Researcher: The target is a DUF4160 domain-containing protein from Pseudomonadota.

Target sequence: MPTIVKLGNIAIRMFANDHNPPHFHIVSGKQQMSVLLSDFSPLVGSMNRKSLAIALEWAAQNKGRLNDEWQRLNP

Starting nanobody: QVQLVESGGGLVQAGGSLRLSCAASGSISIVVGMGWYRQAPGKERELVAAIELAGDTKYADSVKGRFTISRDNAKNTVYLQMNSLKPEDTAVYYCNFEAYDTDSDRAVFYRYWGKGTPVTVSS

In silico complex, binder last:
């Protein structure tokens, strides 16, 4: 499972050969959450507010890169 | 607790304009989307316009070129500028916020709805 970026103690990751719809994972310590790439709504898991805000702010500014990575890992 | 308050509705003649506003009261942590829906009598509620955290906008085909969605993140407020109004635009207009909020250490996703503001477009 590749790490797309590390933001201090927060990692954003994607799986290869995963199921639609497009999504990514936010990892912070023992907490893990997946969110939809399209609208950042939640799929599975939970996350503290500070880590979630950092991750989603980065994701909003890097949505093109995340879309490209999804296509590469999930052709 | 978050409450959404719409304003700016009313009666207007066809060809006229209205500007709807919707402000969130209370504490909202992470707003990922804002939008406007409408519901005419006897019809289902439909999306009119939406704006996402990344700034992308979406419009119903029936309003493209006539309506413009915008936001003021500092005020947690979303706007709908409605130009060239038609009788077919007559409906109750509802604002919607999608946000992560918290009353503890964990973020919880909520969909907030306003109570609606009626818009009537007379011929």
């Amino acid at each position: 499972m590749p790490t797309i970026v590390k933001l201090g103690n927060i990692a954003i990751r994607m799986f290869a050969n995963d199921h639609n719809p497009p999504h990514f994972h936010i990892v912070s310590g023992k907490q893990q959450m997946s969110v939809l790439l399209s609208d950042f709504s939640p799929l599975v898991g939970s996350m503290n507010r500070k880590s979630l805000a950092i991750a989603l702010e980065w994701a909003a500014q890097n949505k093109g890169r995340l879309n490209d990575e999804w296509q590469r890992l999930n052709p | 607790q978050v409450q959404l308050v719409e304003s700016g509705g009313g009666l207007v003649q066809a060809g006229g304009s209205l500007r709807l506003s919707c402000a969130a009261s209370g504490s909202i942590s992470i707003v990922v989307g804002m939008g406007w829906y409408r519901q005419a009598p006897g019809k289902e509620r439909e999306l009119v316009a939406a704006i996402e955290l990344a700034g992308d906008t979406k419009y119903a085909d029936s309003v493209k070129g006539r309506f413009t969605i915008s936001r003021d993140n500092a005020k947690n407020t979303v706007y709908l500028q409605m130009n060239s109004l038609k009788p077919e635009d007559t409906a109750v207009y509802y604002c919607n916020f999608e946000a992560y909020d918290t009353d503890s250490d964990r973020a919880v996703f909520y969909r907030y709805w306003g109570k609606g503001t009626p818009v009537t477009v007379s011929s």

Modeller: All structures and binding effects here are computational predictions rather than experimental measurements.

Researcher: Numbering sequentially along each chain, the first mutant is S29G in the binder's CDR1. Is it beneficial, detrimental or neutral?

Modeller: Beneficial, by prediction. Ser29 rests against the target's Arg49, whereas glycine only grazes it. Reduced contact does not itself explain a gain, but glycine's small size or backbone freedom may help the loop settle. S29G is carried forward in the best design so far.

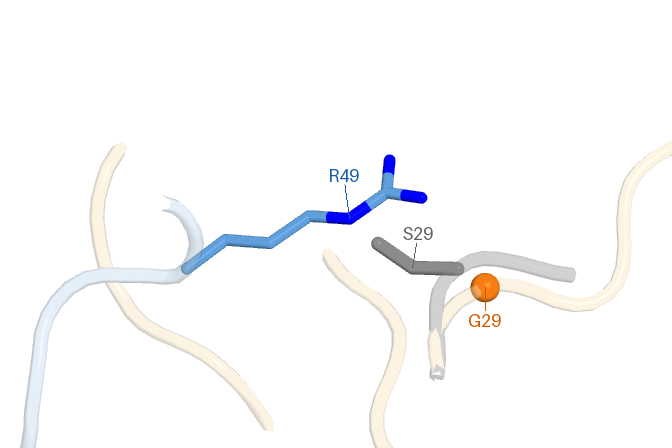
S29G beside the target's Arg49, with the old side chain gray, the new one orange and target residues blue. Throughout, dashed lines are the polar contacts of just the one model drawn; the description keeps to bonds found in a majority of the models.

Researcher: How does L53R, in CDR2, change binding?

Modeller: It severely erodes predicted binding. The binder's Leu53 nestles against the target's Phe40, Leu56 and Ala60, a nonpolar patch where a loop meets a helix. With arginine, no reliable bound arrangement emerges, plausibly because a charge is costly to bury there. Leucine stays.

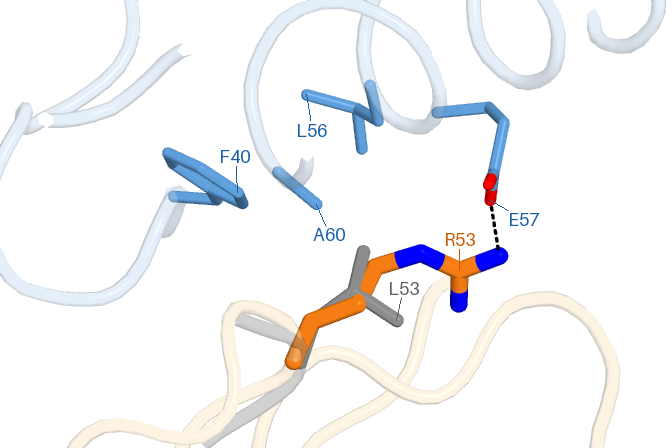
L53R with the target's Phe40, Leu56, Glu57 and Ala60.

Researcher: Good or bad for binding: Y100F, in CDR3?

Modeller: Very bad, as modelled. The binder's Tyr100 lies against the target's Met33, Pro42, Leu52 and Leu56, and hydrogen-bonds to the backbone of Phe40. Phenylalanine keeps the ring, yet the binder cannot be placed with confidence. Since only the hydroxyl is removed, that hydrogen bond probably matters greatly.

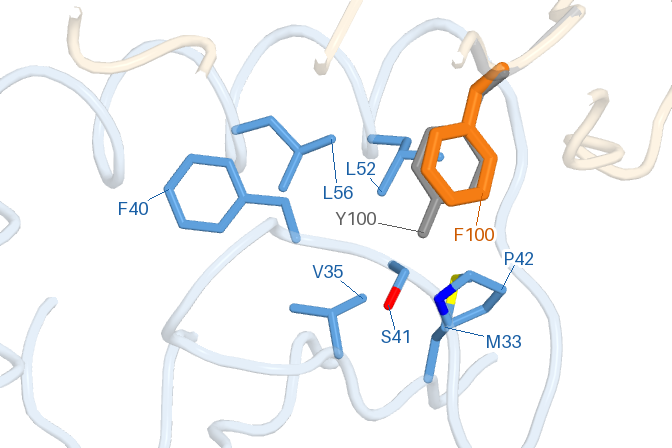
Y100F laid onto the earlier design's pose, with target residues including Met33, Phe40, Pro42, Leu52 and Leu56.

Researcher: Is Y100W likely to strengthen binding?

Modeller: No, it is predicted to be far weaker than the best design so far, and its binding mode is uncertain. Tryptophan can donate a hydrogen bond, but from a different place on a larger ring system. It probably cannot match both tyrosine's fit and its reach to the target's Phe40 backbone.

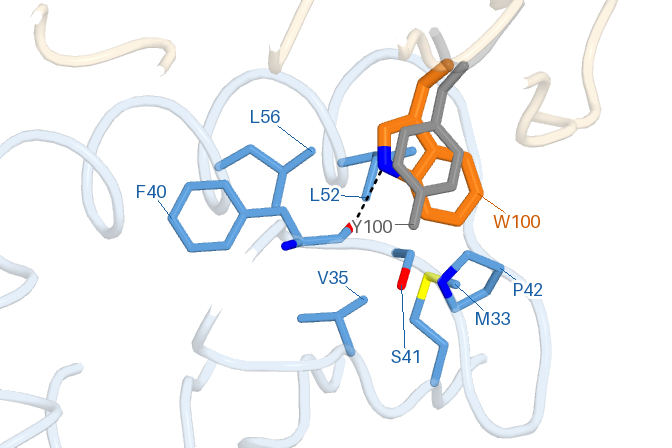
Y100W among the target's Met33, Phe40, Pro42, Leu52 and Leu56.

Researcher: Does A107L, in CDR3, make a stronger binder than the best design so far, or a weaker one?

Modeller: A much weaker one, computationally. The binder's Ala107 forms a backbone-to-backbone hydrogen bond with the target's Met47, and the mutant has no dependable docking. Leucine has the same backbone groups, so its bulk may be preventing the close approach that the bond needs.

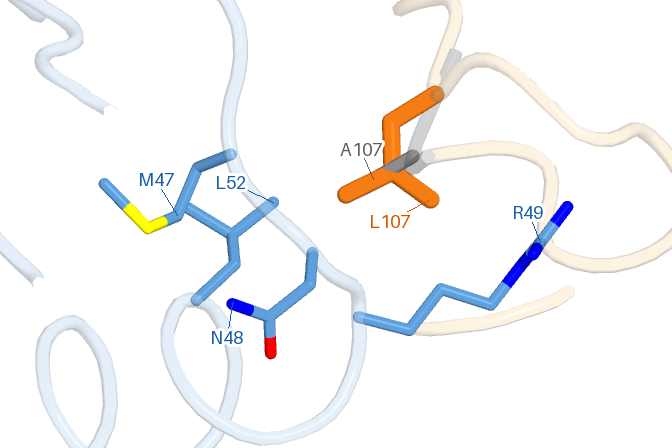
A107L near the target's Met47, Asn48, Arg49 and Leu52.

Researcher: How does F109K, also in CDR3, change affinity?

Modeller: It is expected to lower it sharply. The binder's Phe109 covers Ser41 and Pro42 in a target loop, and aromatic rings pair well with proline. Lysine trades that flat face for a flexible, charged chain, which may be why no convincing complex appears.

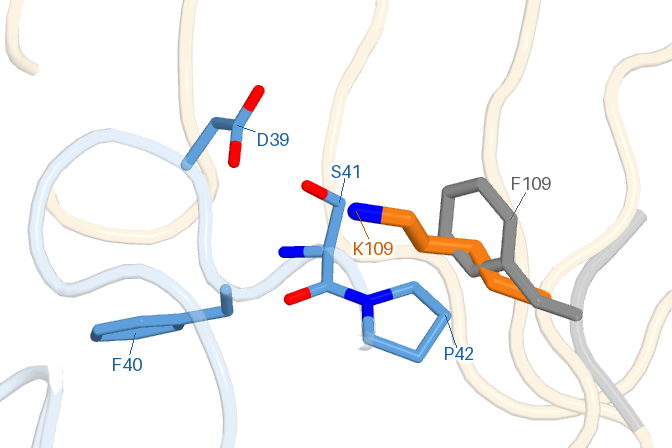
F109K laid onto the earlier design's pose, with the target's Asp39, Phe40, Ser41 and Pro42.

Researcher: Which label suits I30Q, in CDR1: beneficial, detrimental or neutral?

Modeller: Strongly detrimental in the prediction. The binder's Ile30 leans on Leu52 and Ala53 of a target helix, and with glutamine the binder's placement becomes unreliable. These nonpolar side chains offer an amide no hydrogen-bonding partner, so they probably favor isoleucine's hydrocarbon surface.

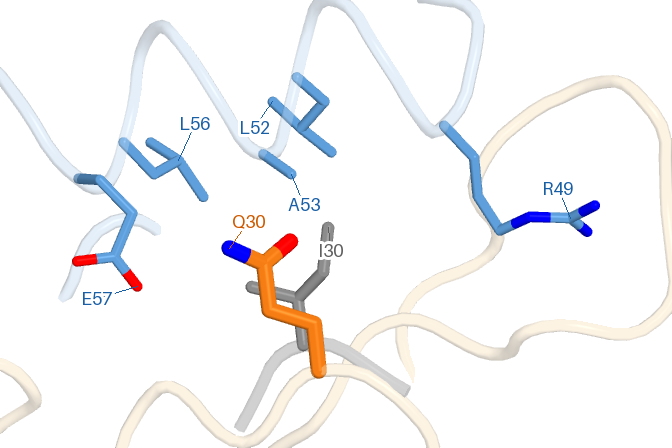
I30Q with the target's Arg49, Leu52, Ala53, Leu56 and Glu57.

Researcher: What does F109A do to binding?

Modeller: It greatly weakens modelled binding, again leaving no trustworthy complex. Alanine removes the ring that covers the target's Ser41 and Pro42 without adding a charge. Taken with the lysine mutant, this suggests that losing the ring is enough to do the damage.

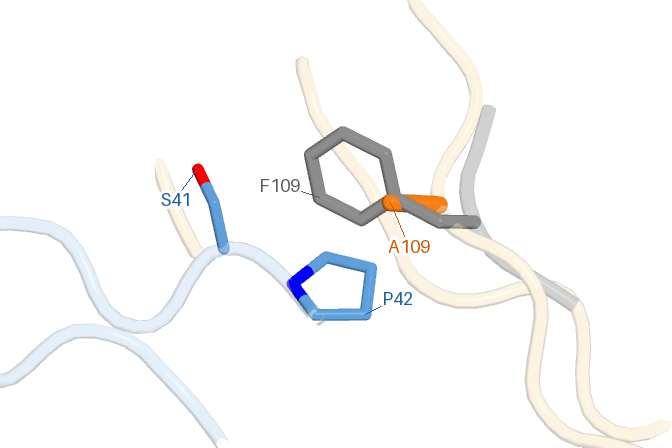
F109A beside the target's Ser41 and Pro42.

Researcher: Is D105L, in CDR3, good or bad for binding?

Modeller: Bad, according to the prediction. Aspartate and leucine alike only brush the target's Asn48 and Arg49, so the new hydrophobic surface finds little to cover. Elsewhere, the target's Lys63 loses its contact with the binder's Ala54 and its salt bridge with Asp56. The local contacts do not explain that shift. Asp105 stays.

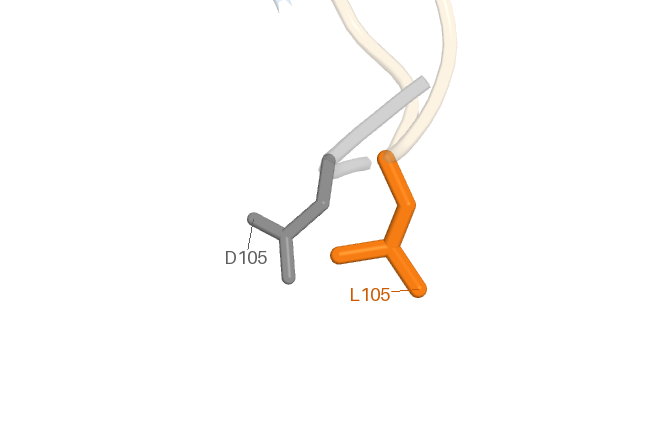
D105L, with no target residue close enough to be drawn.

Researcher: Would G29I, in CDR1, be likely to strengthen binding?

Modeller: No, it is predicted to weaken it. Isoleucine restores contact with the target's Arg49, but the binder's Thr102 loses its own hold on that residue, and Ile30 gives up the target's Ala53 while gaining Leu56. Glycine outdoes both serine and isoleucine, suggesting that a side chain here hampers its neighbors more than it helps.

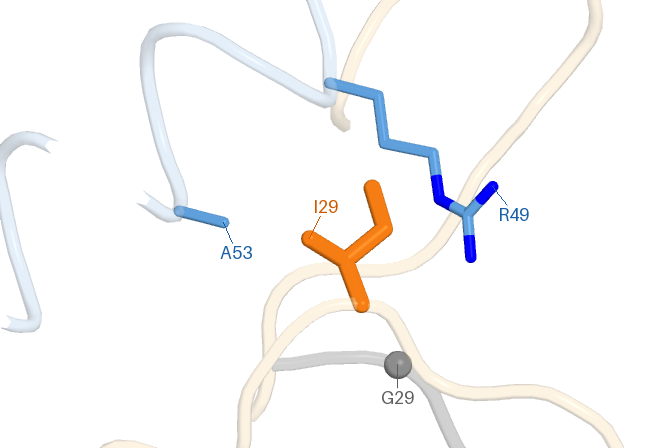
G29I with the target's Arg49 and Ala53.

Researcher: Is the L53G mutant a stronger or weaker binder than the best design so far?

Modeller: Far weaker, as computed, with no well-defined bound position. Glycine removes the side chain that meets the target's Phe40, Leu56 and Ala60. Avoiding a charge is apparently not enough, and the patch seems to need filling.

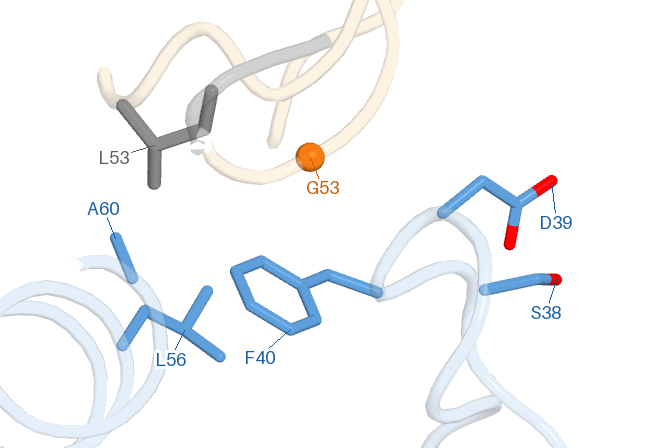
L53G with the target's Ser38, Asp39, Phe40, Leu56 and Ala60.

Researcher: What happens to affinity with L53Y?

Modeller: Predicted affinity falls. Like leucine, tyrosine contacts the target's Phe40, Leu56 and Ala60, and it adds a hydrogen bond to Glu57. However, the binder's neighboring Ala54 loses touch with the target's Lys63. The larger ring may nudge CDR2 out of place, at a cost the new bond does not repay.

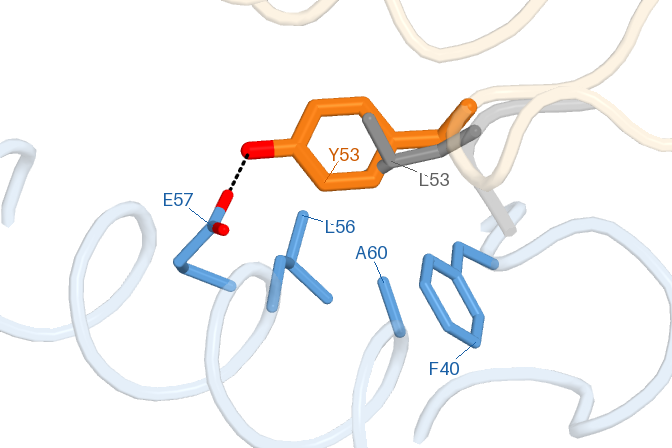
L53Y with the target's Phe40, Leu56, Glu57 and Ala60.

Researcher: Would you call Y100I beneficial, detrimental or neutral?

Modeller: Highly detrimental, in the model, and the way it would bind is unresolved. Isoleucine is hydrophobic, but short and branched. It presumably cannot span the target's Met33, Pro42, Leu52 and Leu56 as tyrosine does, and it has no hydroxyl to offer the Phe40 backbone.

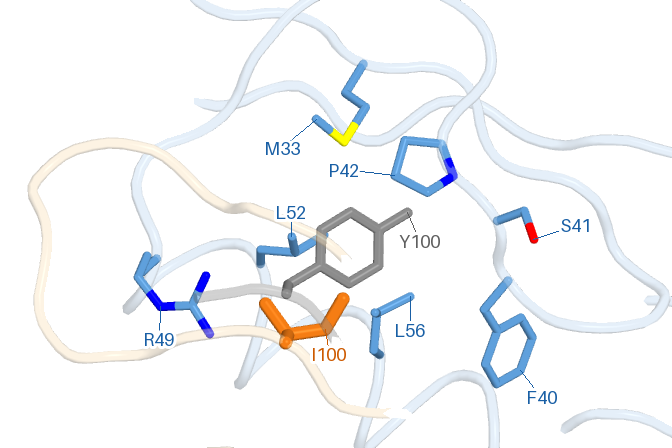
Y100I with target residues including Met33, Phe40, Pro42, Leu52 and Leu56.

Researcher: How does Y100G affect binding?

Modeller: It erodes predicted binding heavily, and no credible docking remains. Glycine gives up both the ring and the hydroxyl, probably leaving the target's hydrophobic pocket empty. Every replacement tried for the binder's Tyr100 fares far worse, which points to a need for both its shape and its hydrogen bond.

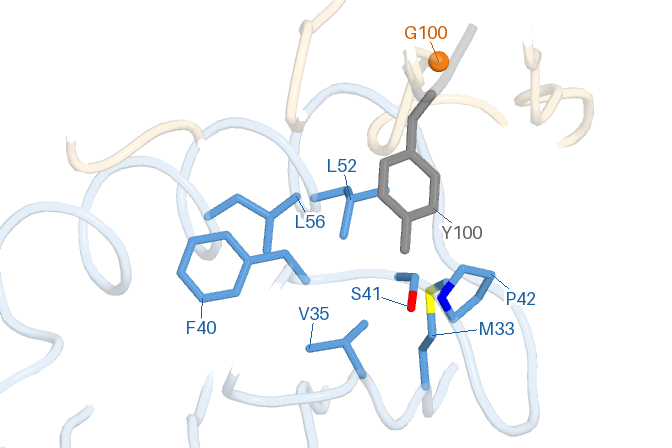
Y100G laid onto the earlier design's pose, with target residues including Met33, Phe40, Pro42, Leu52 and Leu56.

Researcher: Good or bad for binding: E98K, in CDR3?

Modeller: Good, by prediction. The binder's Glu98 sits near the target's Asp39, putting like charges together. Lysine turns that pairing into a salt bridge. The binder's Glu52 loses its salt bridge with the target's Lys63, but replacing repulsion with attraction apparently outweighs this. E98K joins S29G in the best design so far.

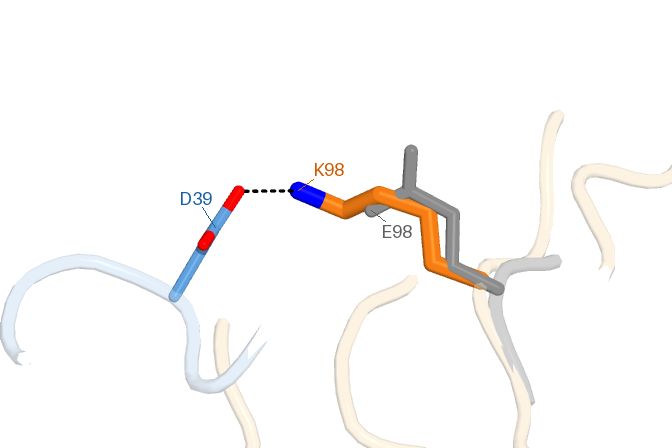
E98K beside the target's Asp39.

Researcher: On that background, is L53F likely to strengthen binding?

Modeller: No, the model has it weakening. Phenylalanine keeps leucine's contacts with the target's Phe40, Leu56 and Ala60, but the binder's Ala54 parts from the target's Lys63, just as with tyrosine. Both rings do less harm than arginine or glycine, so the patch seems to want a hydrophobic group of about leucine's size and shape.

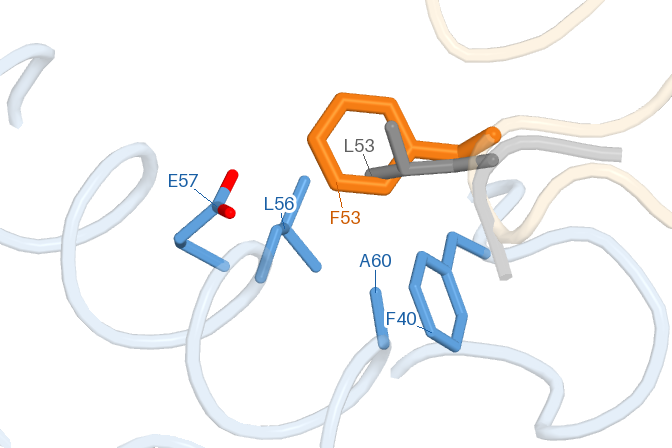
L53F with the target's Phe40, Leu56, Glu57 and Ala60.

Researcher: Does A54M, in CDR2, give a stronger or weaker binder than the best design so far?

Modeller: A far weaker one, as predicted. The binder's Ala54 fits against the target's Ala60 and Lys63, while methionine touches Ala60 and Gln61. Other pairings change too. The binder's Glu52 leaves the target's Asp39 for a salt bridge with Lys63, Asp56 loses its bridge to Lys63, and the binder's Arg111 gains one with Asp39. The long side chain may force a less favorable seating despite those new bridges. Alanine stays.

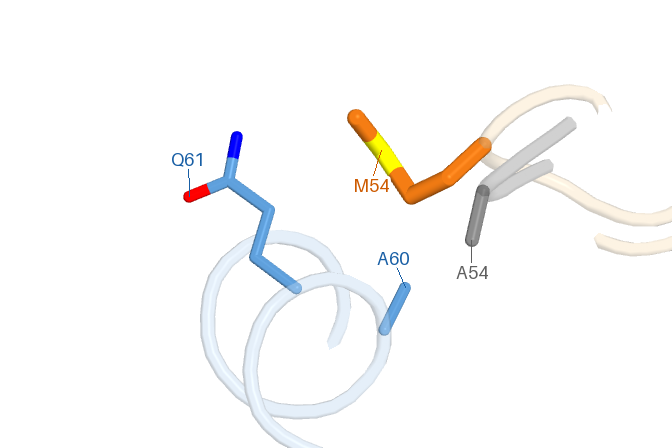
A54M with the target's Ala60 and Gln61, the old binder laid onto the new pose.

Researcher: Which design is best overall?

Modeller: The one carrying S29G and E98K. It is predicted to bind far better than the starting nanobody, though its modelled interface is only moderately certain.

Final sequence: QVQLVESGGGLVQAGGSLRLSCAASGSIGIVVGMGWYRQAPGKERELVAAIELAGDTKYADSVKGRFTISRDNAKNTVYLQMNSLKPEDTAVYYCNFKAYDTDSDRAVFYRYWGKGTPVTVSS

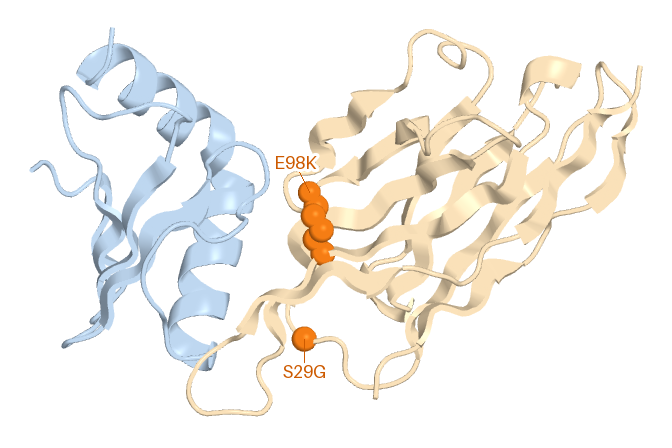
The whole final complex, with the target pale blue, the binder pale orange and the side chains that differ from the start as orange spheres.

Researcher: What does this target want from a binder?

Modeller: The predictions favor closely fitted hydrophobic side chains with a few well-placed polar bonds. The binder's Tyr100 is central, lying among the target's Met33, Pro42, Leu52 and Leu56 while bonding to the Phe40 backbone. Around it, the binder does best with leucine at 53 against the target's Phe40, Leu56 and Ala60, isoleucine at 30 against Leu52 and Ala53, and phenylalanine at 109 over Ser41 and Pro42.

They also favor small binder residues: glycine at 29, alanine at 54, and alanine at 107, where the backbone pairs with the target's Met47. Charges are best complementary, with the binder's Lys98 facing the target's Asp39 and its Asp56 facing Lys63.

They argue against replacing Tyr100, shrinking the hydrophobic anchors or making them polar, placing an acid opposite the target's Asp39, and putting leucine at the peripheral binder position 105. Extra bulk at binder positions 29, 53 and 54 can make new contacts and still lower predicted affinity.